Tuning a nanobody against a Lactobacillus LysR regulator

The target is a LysR family transcriptional regulator from Lactobacillus, possibly just one domain of it: MNFKQLNYFLVVAEEGQITSAAKRLFVGQPALSYQLKQLEEELGAKLFIRQPYGIELTEAGKKLRDYAGQILTLAKNVQTEITELDRGDSFCGHDRHGRRGSGQSQRDRDQ

The starting binder is a nanobody of 113 residues: QVQLQESGGGLVQPGGSLRLSCAASGTNVGSTPMGWYRQAPGKERELVASIYYFDFTGYAESVEGRFTISRDNVKNTLYLQMNSLKPEDTAMYYCRDWRSGSWGQGTQVTVSS

Co-folded model of the target and the binder:
């Protein structure tokens, strides 16, 4: 299970159709379907039910939707905080007191 | 209520560059899938760049390698960096928040021939 598969899953769940999800993701429909099948096989459960005009989530799919959003959000938050520490941005650890610094506009300053 | 406001369009020569901005309110640009669309005169609006969870991105073939979508969560702003501009890139450019379905008012990009 990886972040690409979770992204693909969430976009398909939101669109309700694999074709329109593939268009939004700028990926081929066979590649999208393959990644979703791999995710289902790894989790040991079907995530989608095929319907006449689209797809719906199974009960397993609804659970994954709820957790996948949280997983991707946490992953992005950690990446952002670490990147900001490495760049020396003045708001590293960000708002421990709700404040952002702007100490880079460079100037020396001092003042 | 979600509001989106595009800016940064203008007149540019072929081969030039522009950076479009989409300032958002009523939503967090870092937490929602977003896209840049364009509409040339007499044509349908088309998606040209998209950004998803974990900042995964996608591009239409006609702009891949020339356009870069990004966002700044602190400024709550979505960007489109457009390089190597061509006359066929002339269009009104819109940002869209997919969760709400909201559009901005658009910003005109004109690449003179």
């Amino acid at each position: 299970m990886n972040f690409k598969q979770l992204n693909y899953f969430l976009v398909v769940a939101e669109e309700g159709q694999i074709t329109s999800a593939a268009k939004r993701l700028f990926v081929g429909q066979p590649a999208l379907s393959y990644q979703l099948k791999q995710l289902e096989e790894e989790l040991g459960a079907k995530l989608f039910i095929r319907q006449p005009y689209g797809i719906e989530l199974t009960e397993a799919g609804k659970k994954l939707r709820d957790y996948a959003g949280q997983i991707l959000t946490l992953a992005k938050n950690v990446q952002t905080e670490i990147t900001e520490l490495d760049r020396g941005d003045s708001f590293c650890g960000h708002d421990r007191h709700g404040r952002r610094g702007s100490g880079q506009s460079q100037r020396d300053r001092d003042q | 209520q979600v509001q989106l406001q595009e800016s940064g369009g203008g007149l540019v020569q072929p081969g030039g560059s522009l950076r479009l901005s989409c300032a958002a309110s009523g939503t967090n640009v870092g937490s929602t899938p977003m896209g840049w669309y364009r509409q040339a005169p007499g044509k349908e609006r088309e998606l040209v760049a998209s950004i998803y969870y974990f900042d995964f991105t996608g591009y239409a073939e006609s702009v891949e390698g020339r356009f870069t979508i990004s966002r700044d969560n602190v400024k709550n702003t979505l960007y489109l960096q457009m390089n190597s501009l061509k006359p066929e890139d002339t269009a009104m450019y819109y940002c869209r928040d997919w969760r709400s379905g909201s559009w901005g008012q658009g910003t005109q990009v004109t690449v003179s021939s």

The site combines helical surface, including target residues Asn7, Leu10, Arg24, Leu25, Leu72 and Lys76, with a loop residue, Phe26. The starting nanobody meets it mostly through CDR2. Its framework residues Leu47 and Ala60 rest on the target's Phe26, and CDR3 approaches Arg24. Residues are numbered sequentially along each chain, without an antibody numbering scheme.

Every structure and effect described here comes from computer prediction, and none has been measured. Each mutant is built on the running best and compared with it.

1. What does W98F do in CDR3? The binder's Trp98 lies against the target's Arg24, and the mutation trades its double ring for a single one. Result: predicted affinity is higher, and W98F joins the running best. Phe98 keeps the contact with Arg24. Either aromatic side chain can offer a flat face to an arginine, so the smaller ring may simply fit more comfortably, though the contacts alone do not explain the gain.

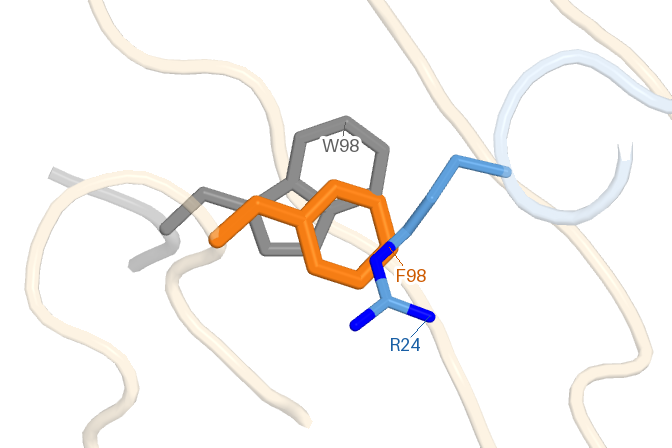
W98F beside the target's Arg24, with the old side chain in gray, the new one in orange and the target in blue. These views use one predicted model apiece and draw its polar contacts as dashes; only those that persist from model to model count as bonds in the text.

2. How does D55Q fare in CDR2? The binder's Asp55 forms a salt bridge with the target's Lys76, and glutamine is longer and uncharged. Result: the calculation disfavors this mutant. Gln55 finds no lasting partner, although the neighboring Phe54 picks up a contact with the target's Leu72. That added packing apparently does not repay the loss of the charge pair.

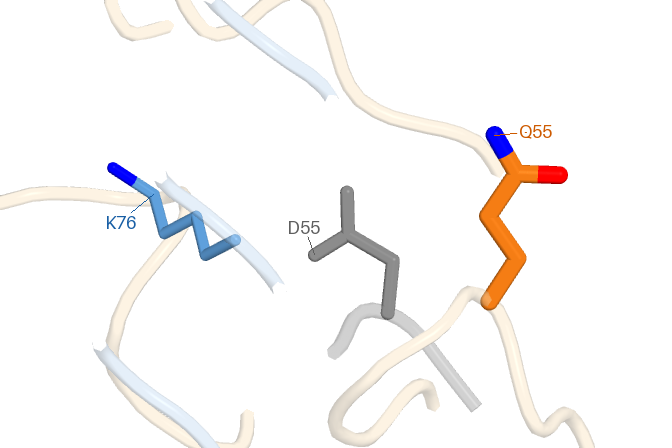
D55Q and the target's Lys76.

3. What happens with S50Q? The binder's Ser50, in CDR2, hydrogen bonds to the backbone of the target's Arg24 and touches Phe26. Glutamine can also form hydrogen bonds, but at a longer reach. Result: this is expected to be a much weaker binder. The prediction no longer settles on a reliable binding arrangement. Serine works very close to the target's main chain, so a longer side chain probably has too little room.

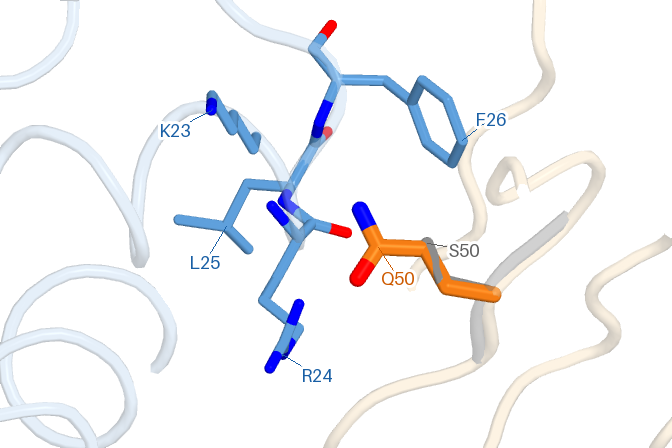
S50Q overlaid on the earlier pose, with target residues Lys23, Arg24, Leu25 and Phe26.

4. And S50L at the same position? Leucine puts a branched hydrocarbon where Ser50 meets the Arg24 backbone and the Phe26 ring. Result: predicted affinity is far lower, again without a dependable model of the complex. Leucine might in principle pack well with phenylalanine, but it adds bulk and cannot make serine's hydrogen bond. With a polar and a nonpolar replacement both faring badly, size looks like the shared problem.

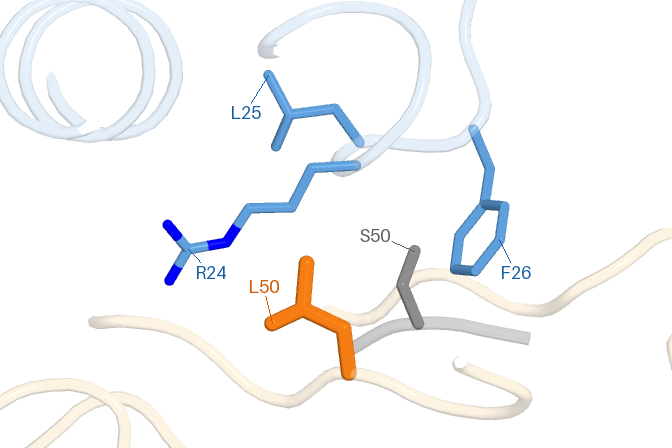
S50L with target residues Arg24, Leu25 and Phe26.

5. What is the effect of R99Q? In the running best, Arg99 of CDR3 forms a salt bridge with the target's Glu14. Glutamine keeps a polar tip but drops the positive charge. Result: the mutant is expected to be a weaker binder. Gln99 has no consistent contact with the target, and the nanobody changes position. As with Asp55, a neutral amide seems a poor substitute for one half of an ion pair.

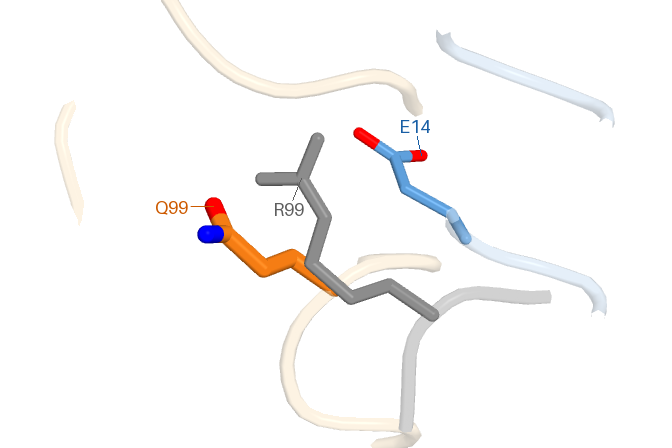
R99Q and the target's Glu14.

6. What does P33K bring to CDR1? The binder's Pro33 only grazes the target's Glu14, and lysine puts a positive charge near that acid. Result: it is strongly disfavored by the calculation. No trustworthy pose emerges, so there is no evidence of a new salt bridge. Lysine may crowd the interface or come too near the target's Arg24, or the binder's loop may depend on proline's rigidity. This mutant cannot separate those possibilities.

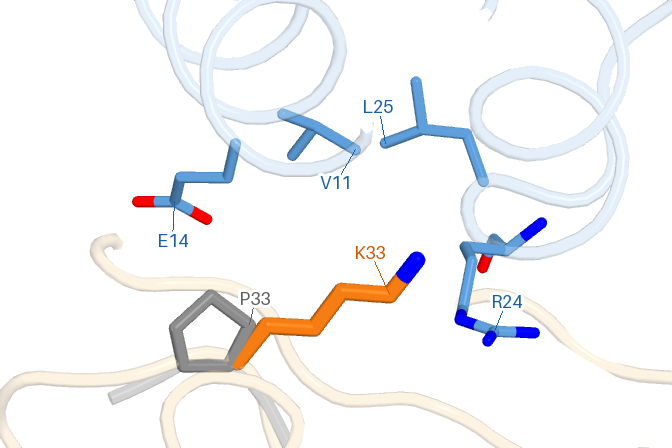
P33K overlaid on the earlier pose, with target residues Val11, Glu14, Arg24 and Leu25.

7. How does CDR2 respond to Y53P? The binder's Tyr53 packs against the target's Asn7, Leu10, Glu14 and Leu72. It also hydrogen bonds to Glu14 and, through its backbone, to Asn7. Result: the calculation favors the mutant, and the running best becomes W98F+Y53P. Pro53 itself has no steady hold on the target, but the nanobody settles into a different position. Its Pro33 now packs against Glu14, while its Tyr52 touches and hydrogen bonds to Glu15. Ser50 loses the target's Phe26, and Phe54 leaves Phe3 and Ala75. The benefit is presumably indirect: proline restricts the backbone and removes a bulky ring, which may let the rest of the loop sit better.

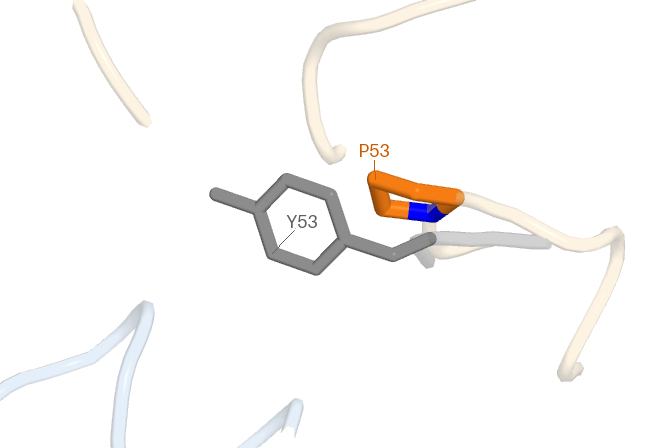
Y53P with the old binder overlaid on the new pose, and no target residue near enough to draw.

8. What comes of Y52R? In CDR2, Tyr52 now lies against the target's Val11, Glu15, Arg24 and Leu25, with a hydrogen bond to Glu15. Arginine replaces the ring with a flexible, positively charged chain. Result: predicted affinity drops sharply. The model cannot place this mutant with confidence. Although Glu15 offers an opposite charge, arginine would also face Arg24 and the nonpolar Val11 and Leu25, surroundings that probably suit a neutral ring better.

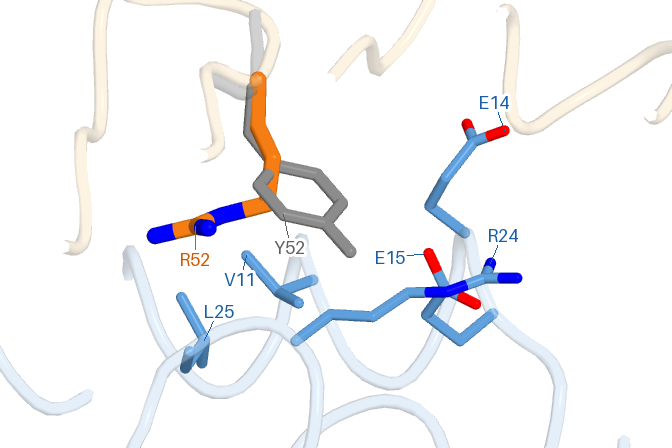
Y52R overlaid on the earlier pose, with target residues Val11, Glu14, Glu15, Arg24 and Leu25.

9. What about Y59N, further along CDR2? The binder's Tyr59 makes only glancing contact with the target's Phe26, and asparagine is smaller and more polar. Result: the calculation disfavors it by a wide margin. Asn59 still brushes Phe26, but the nanobody moves and its Tyr52 stops packing against Glu15. These contact changes hardly explain so large an effect. The Tyr59 ring may help support the nanobody's own binding surface.

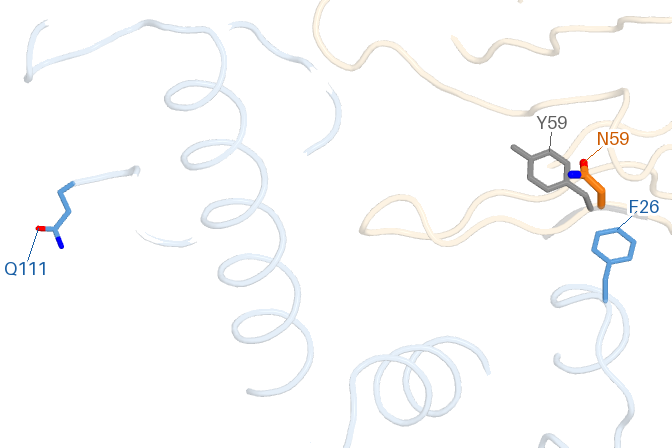
Y59N with target residues Phe26 and Gln111.

10. How does Y52M compare? Methionine offers a flexible, nonpolar chain where Tyr52 touches Val11, Arg24 and Leu25 and hydrogen bonds to Glu15. Result: a much weaker binder is expected. The pose changes, and Met52 keeps Val11 and Arg24 while losing Leu25 and Glu15. Nonpolar character alone appears insufficient here, perhaps because a slender chain cannot fill the space as a broad ring does.

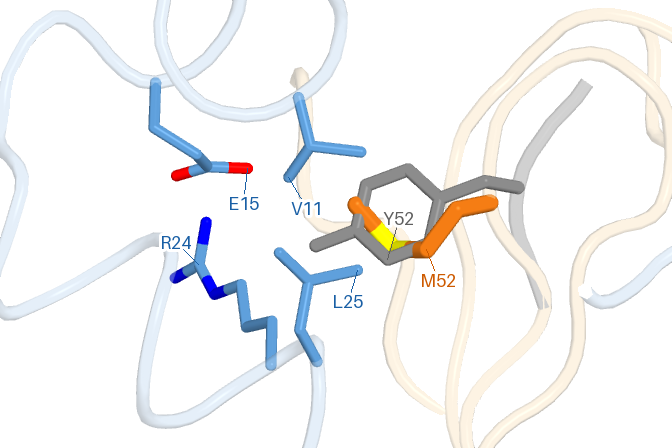
Y52M with the old binder overlaid on the new pose, showing target residues Val11, Glu15, Arg24 and Leu25.

11. Where does Y52F lead? Phenylalanine retains the Tyr52 ring that meets Val11, Arg24 and Leu25, but lacks the hydroxyl available to bond with Glu15. Result: predicted affinity is higher, making W98F+Y53P+Y52F the running best. The nanobody adjusts its position, and Phe52 holds Val11, Arg24 and Leu25 while letting go of Glu15. The binder's Phe56 also loses contact with Val11. The Glu15 hydrogen bond is evidently dispensable in the model, so its loss is unlikely to explain the methionine result. Taken together, the mutants at position 52 suggest that the ring matters most, and a hydroxyl may cost more to strip of water than it earns.

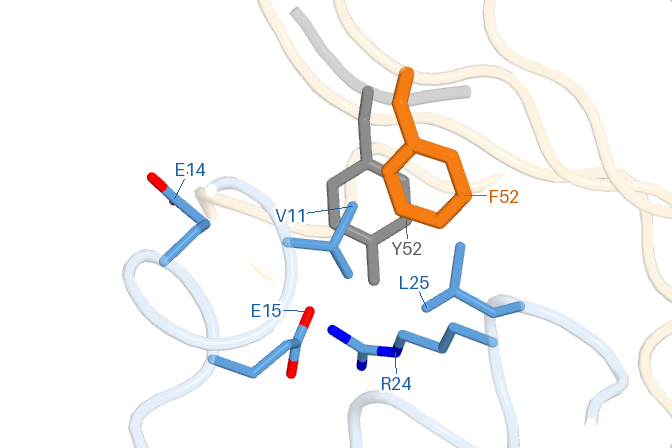
Y52F with target residues Val11, Glu14, Glu15, Arg24 and Leu25.

12. What does N28I do in CDR1? The binder's Asn28 has no regular contact with the target, and isoleucine makes the position nonpolar. Result: predicted affinity is essentially unchanged, and the running best keeps asparagine. Ile28 does not engage the target either. Extra hydrophobic surface probably offers little when there is nothing within reach to pack against.

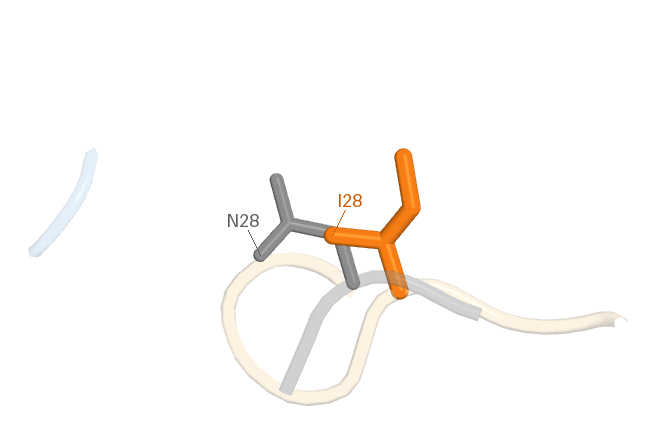
N28I, with no target residue near enough to draw.

13. And T32N, in the same loop? The binder's Thr32 also lacks a steady partner on the target, and asparagine exchanges one small polar group for another. Result: the calculation has no clear preference, so threonine stays. Asn32 likewise stays out of the interface, which is the likely reason the swap makes so little difference.

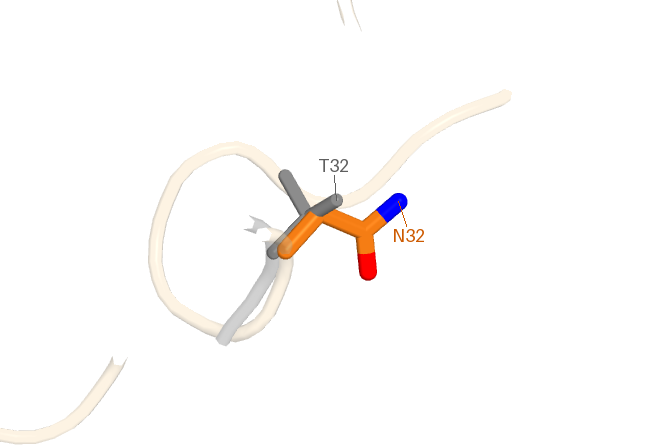
T32N, shown without target residues because none lies close by.

14. How does S50M behave in the current pose? Ser50 still hydrogen bonds to the backbone of the target's Arg24, though it no longer packs against Phe26. Methionine is unbranched and can bend in many ways. Result: the mutant is heavily disfavored by the calculation, which finds no convincing way to dock it. Glutamine, leucine and methionine differ in shape and polarity, yet all are larger than serine. The simplest reading is a tight spot that suits a short hydrogen-bonding side chain.

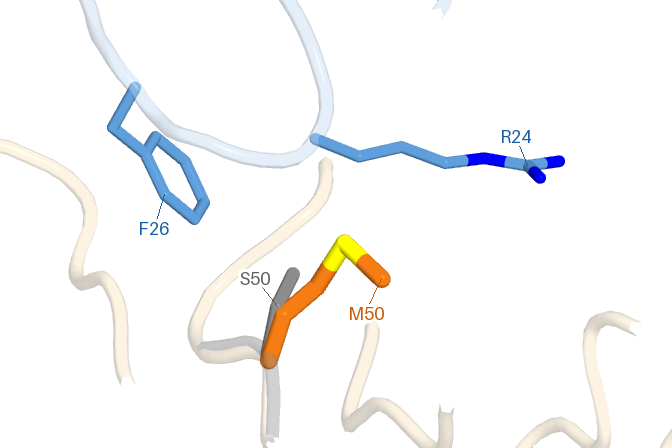
S50M overlaid on the earlier pose, with target residues Arg24 and Phe26.

15. What follows from F56Q? The binder's Phe56, in CDR2, packs against the target's Asn7, Tyr8 and Leu25. Glutamine replaces its ring with a polar amide. Result: predicted affinity is much lower. Gln56 hydrogen bonds to Asn7, but the ring's packing is gone and the nanobody shifts. Its Phe54 leaves the target's Leu10, Gly69 and Thr73 and returns to Phe3 and Ala75, while Ser50 regains Phe26. This partly resembles the starting arrangement, suggesting that Phe56 helps hold the loop in its newer position.

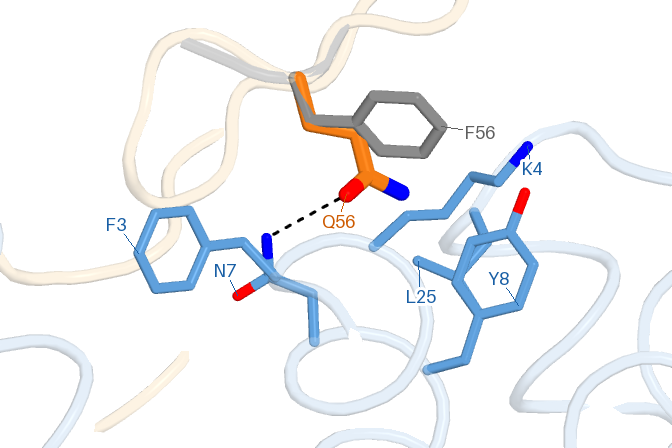
F56Q with the old binder overlaid on the new pose, showing target residues Phe3, Lys4, Asn7, Tyr8 and Leu25.

16. What is the effect of G58D? Gly58 of CDR2 lightly touches the target's Leu25 and Phe26. Aspartate adds a charged side chain where there was none. Result: this mutant is expected to bind far more weakly. Its placement on the target is too uncertain to read contacts from. A carboxylate pressed toward two nonpolar residues would be poorly solvated, and the gap may be too narrow for a side chain anyway.

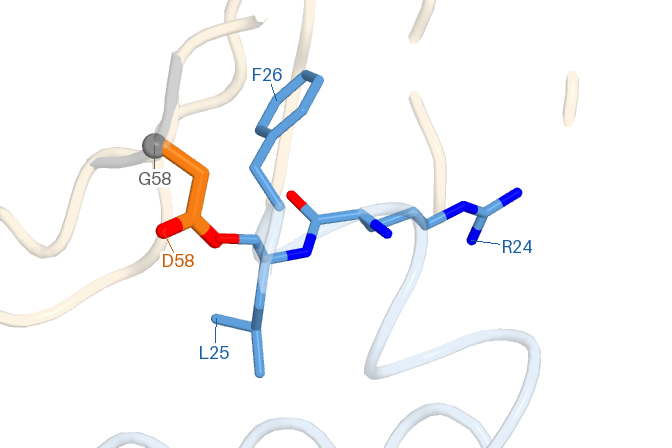
G58D overlaid on the earlier pose, with target residues Arg24, Leu25 and Phe26.

17. How does R96Y play out in CDR3? The binder's Arg96 sits close to the target's Arg24, placing like charges together. Tyrosine substitutes a neutral ring. Result: predicted affinity stays about level, and Arg96 is retained. The pose moves, and Tyr96 only skims Arg24. Either the repulsion costs little, or the change in position offsets whatever is gained by removing it.

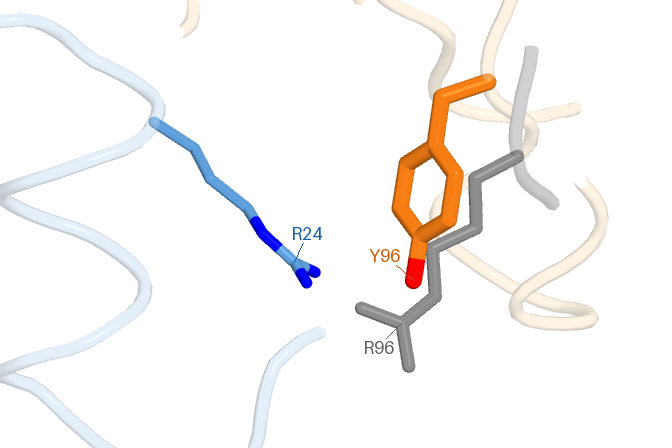
R96Y and the target's Arg24.

18. What happens with F56E? Glutamate puts a negative charge where Phe56 packs against Asn7, Tyr8 and Leu25, not far from the target's Lys4. Result: the calculation strongly disfavors it. Glu56 does form a salt bridge with Lys4, but the nanobody shifts and the original packing is lost. Both glutamine and glutamate find a polar partner here, and neither appears to make up for the ring.

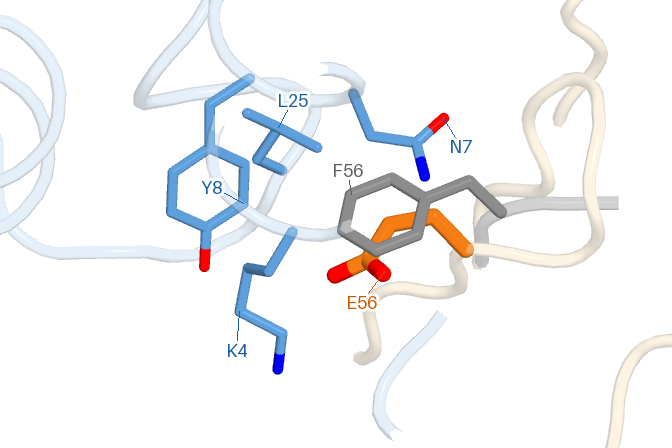
F56E with target residues Lys4, Asn7, Tyr8 and Leu25.

The best design overall is W98F+Y53P+Y52F. Its predicted affinity is far higher than that of the starting nanobody, and its interface is modelled with confidence. Its sequence is: QVQLQESGGGLVQPGGSLRLSCAASGTNVGSTPMGWYRQAPGKERELVASIFPFDFTGYAESVEGRFTISRDNVKNTLYLQMNSLKPEDTAMYYCRDFRSGSWGQGTQVTVSS

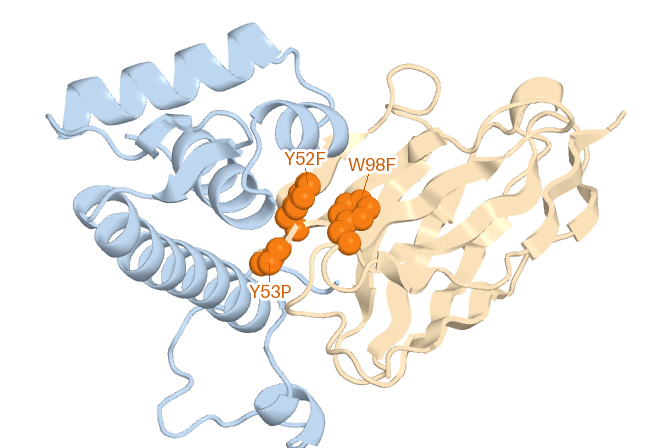
The final complex, with the target in pale blue, the binder in pale orange and the side chains that differ from the start as orange spheres.

For this target, the predictions favor a CDR2 that presents aromatic rings to the helices. The binder's Phe52 covers Val11, Arg24 and Leu25, and its Phe56 covers Asn7, Tyr8 and Leu25. Phe54, which was never mutated, lies against Leu10, Gly69, Leu72 and Thr73. Proline is preferred to tyrosine at position 53, probably for the way it shapes the loop. Outside CDR2, phenylalanine is preferred to tryptophan at position 98, against the target's Arg24, while Leu47 and Ala60 continue to pack on Phe26.

The calculation also favors keeping the salt bridges from the binder's Asp55 to the target's Lys76 and from its Arg99 to Glu14. Near target residues 24 to 26 it prefers small residues, with Ser50 bonding to the Arg24 backbone and Gly58 leaving room. Pro33 and Tyr59 are best left in place despite their modest contacts, whereas positions 28, 32 and 96 tolerate the swaps tried without gaining from them. The changes to avoid, on these predictions, are added bulk at 50, an acid at 58, and trading the rings at 52 or 56 for flexible or charged side chains, even when a new hydrogen bond or salt bridge is on offer.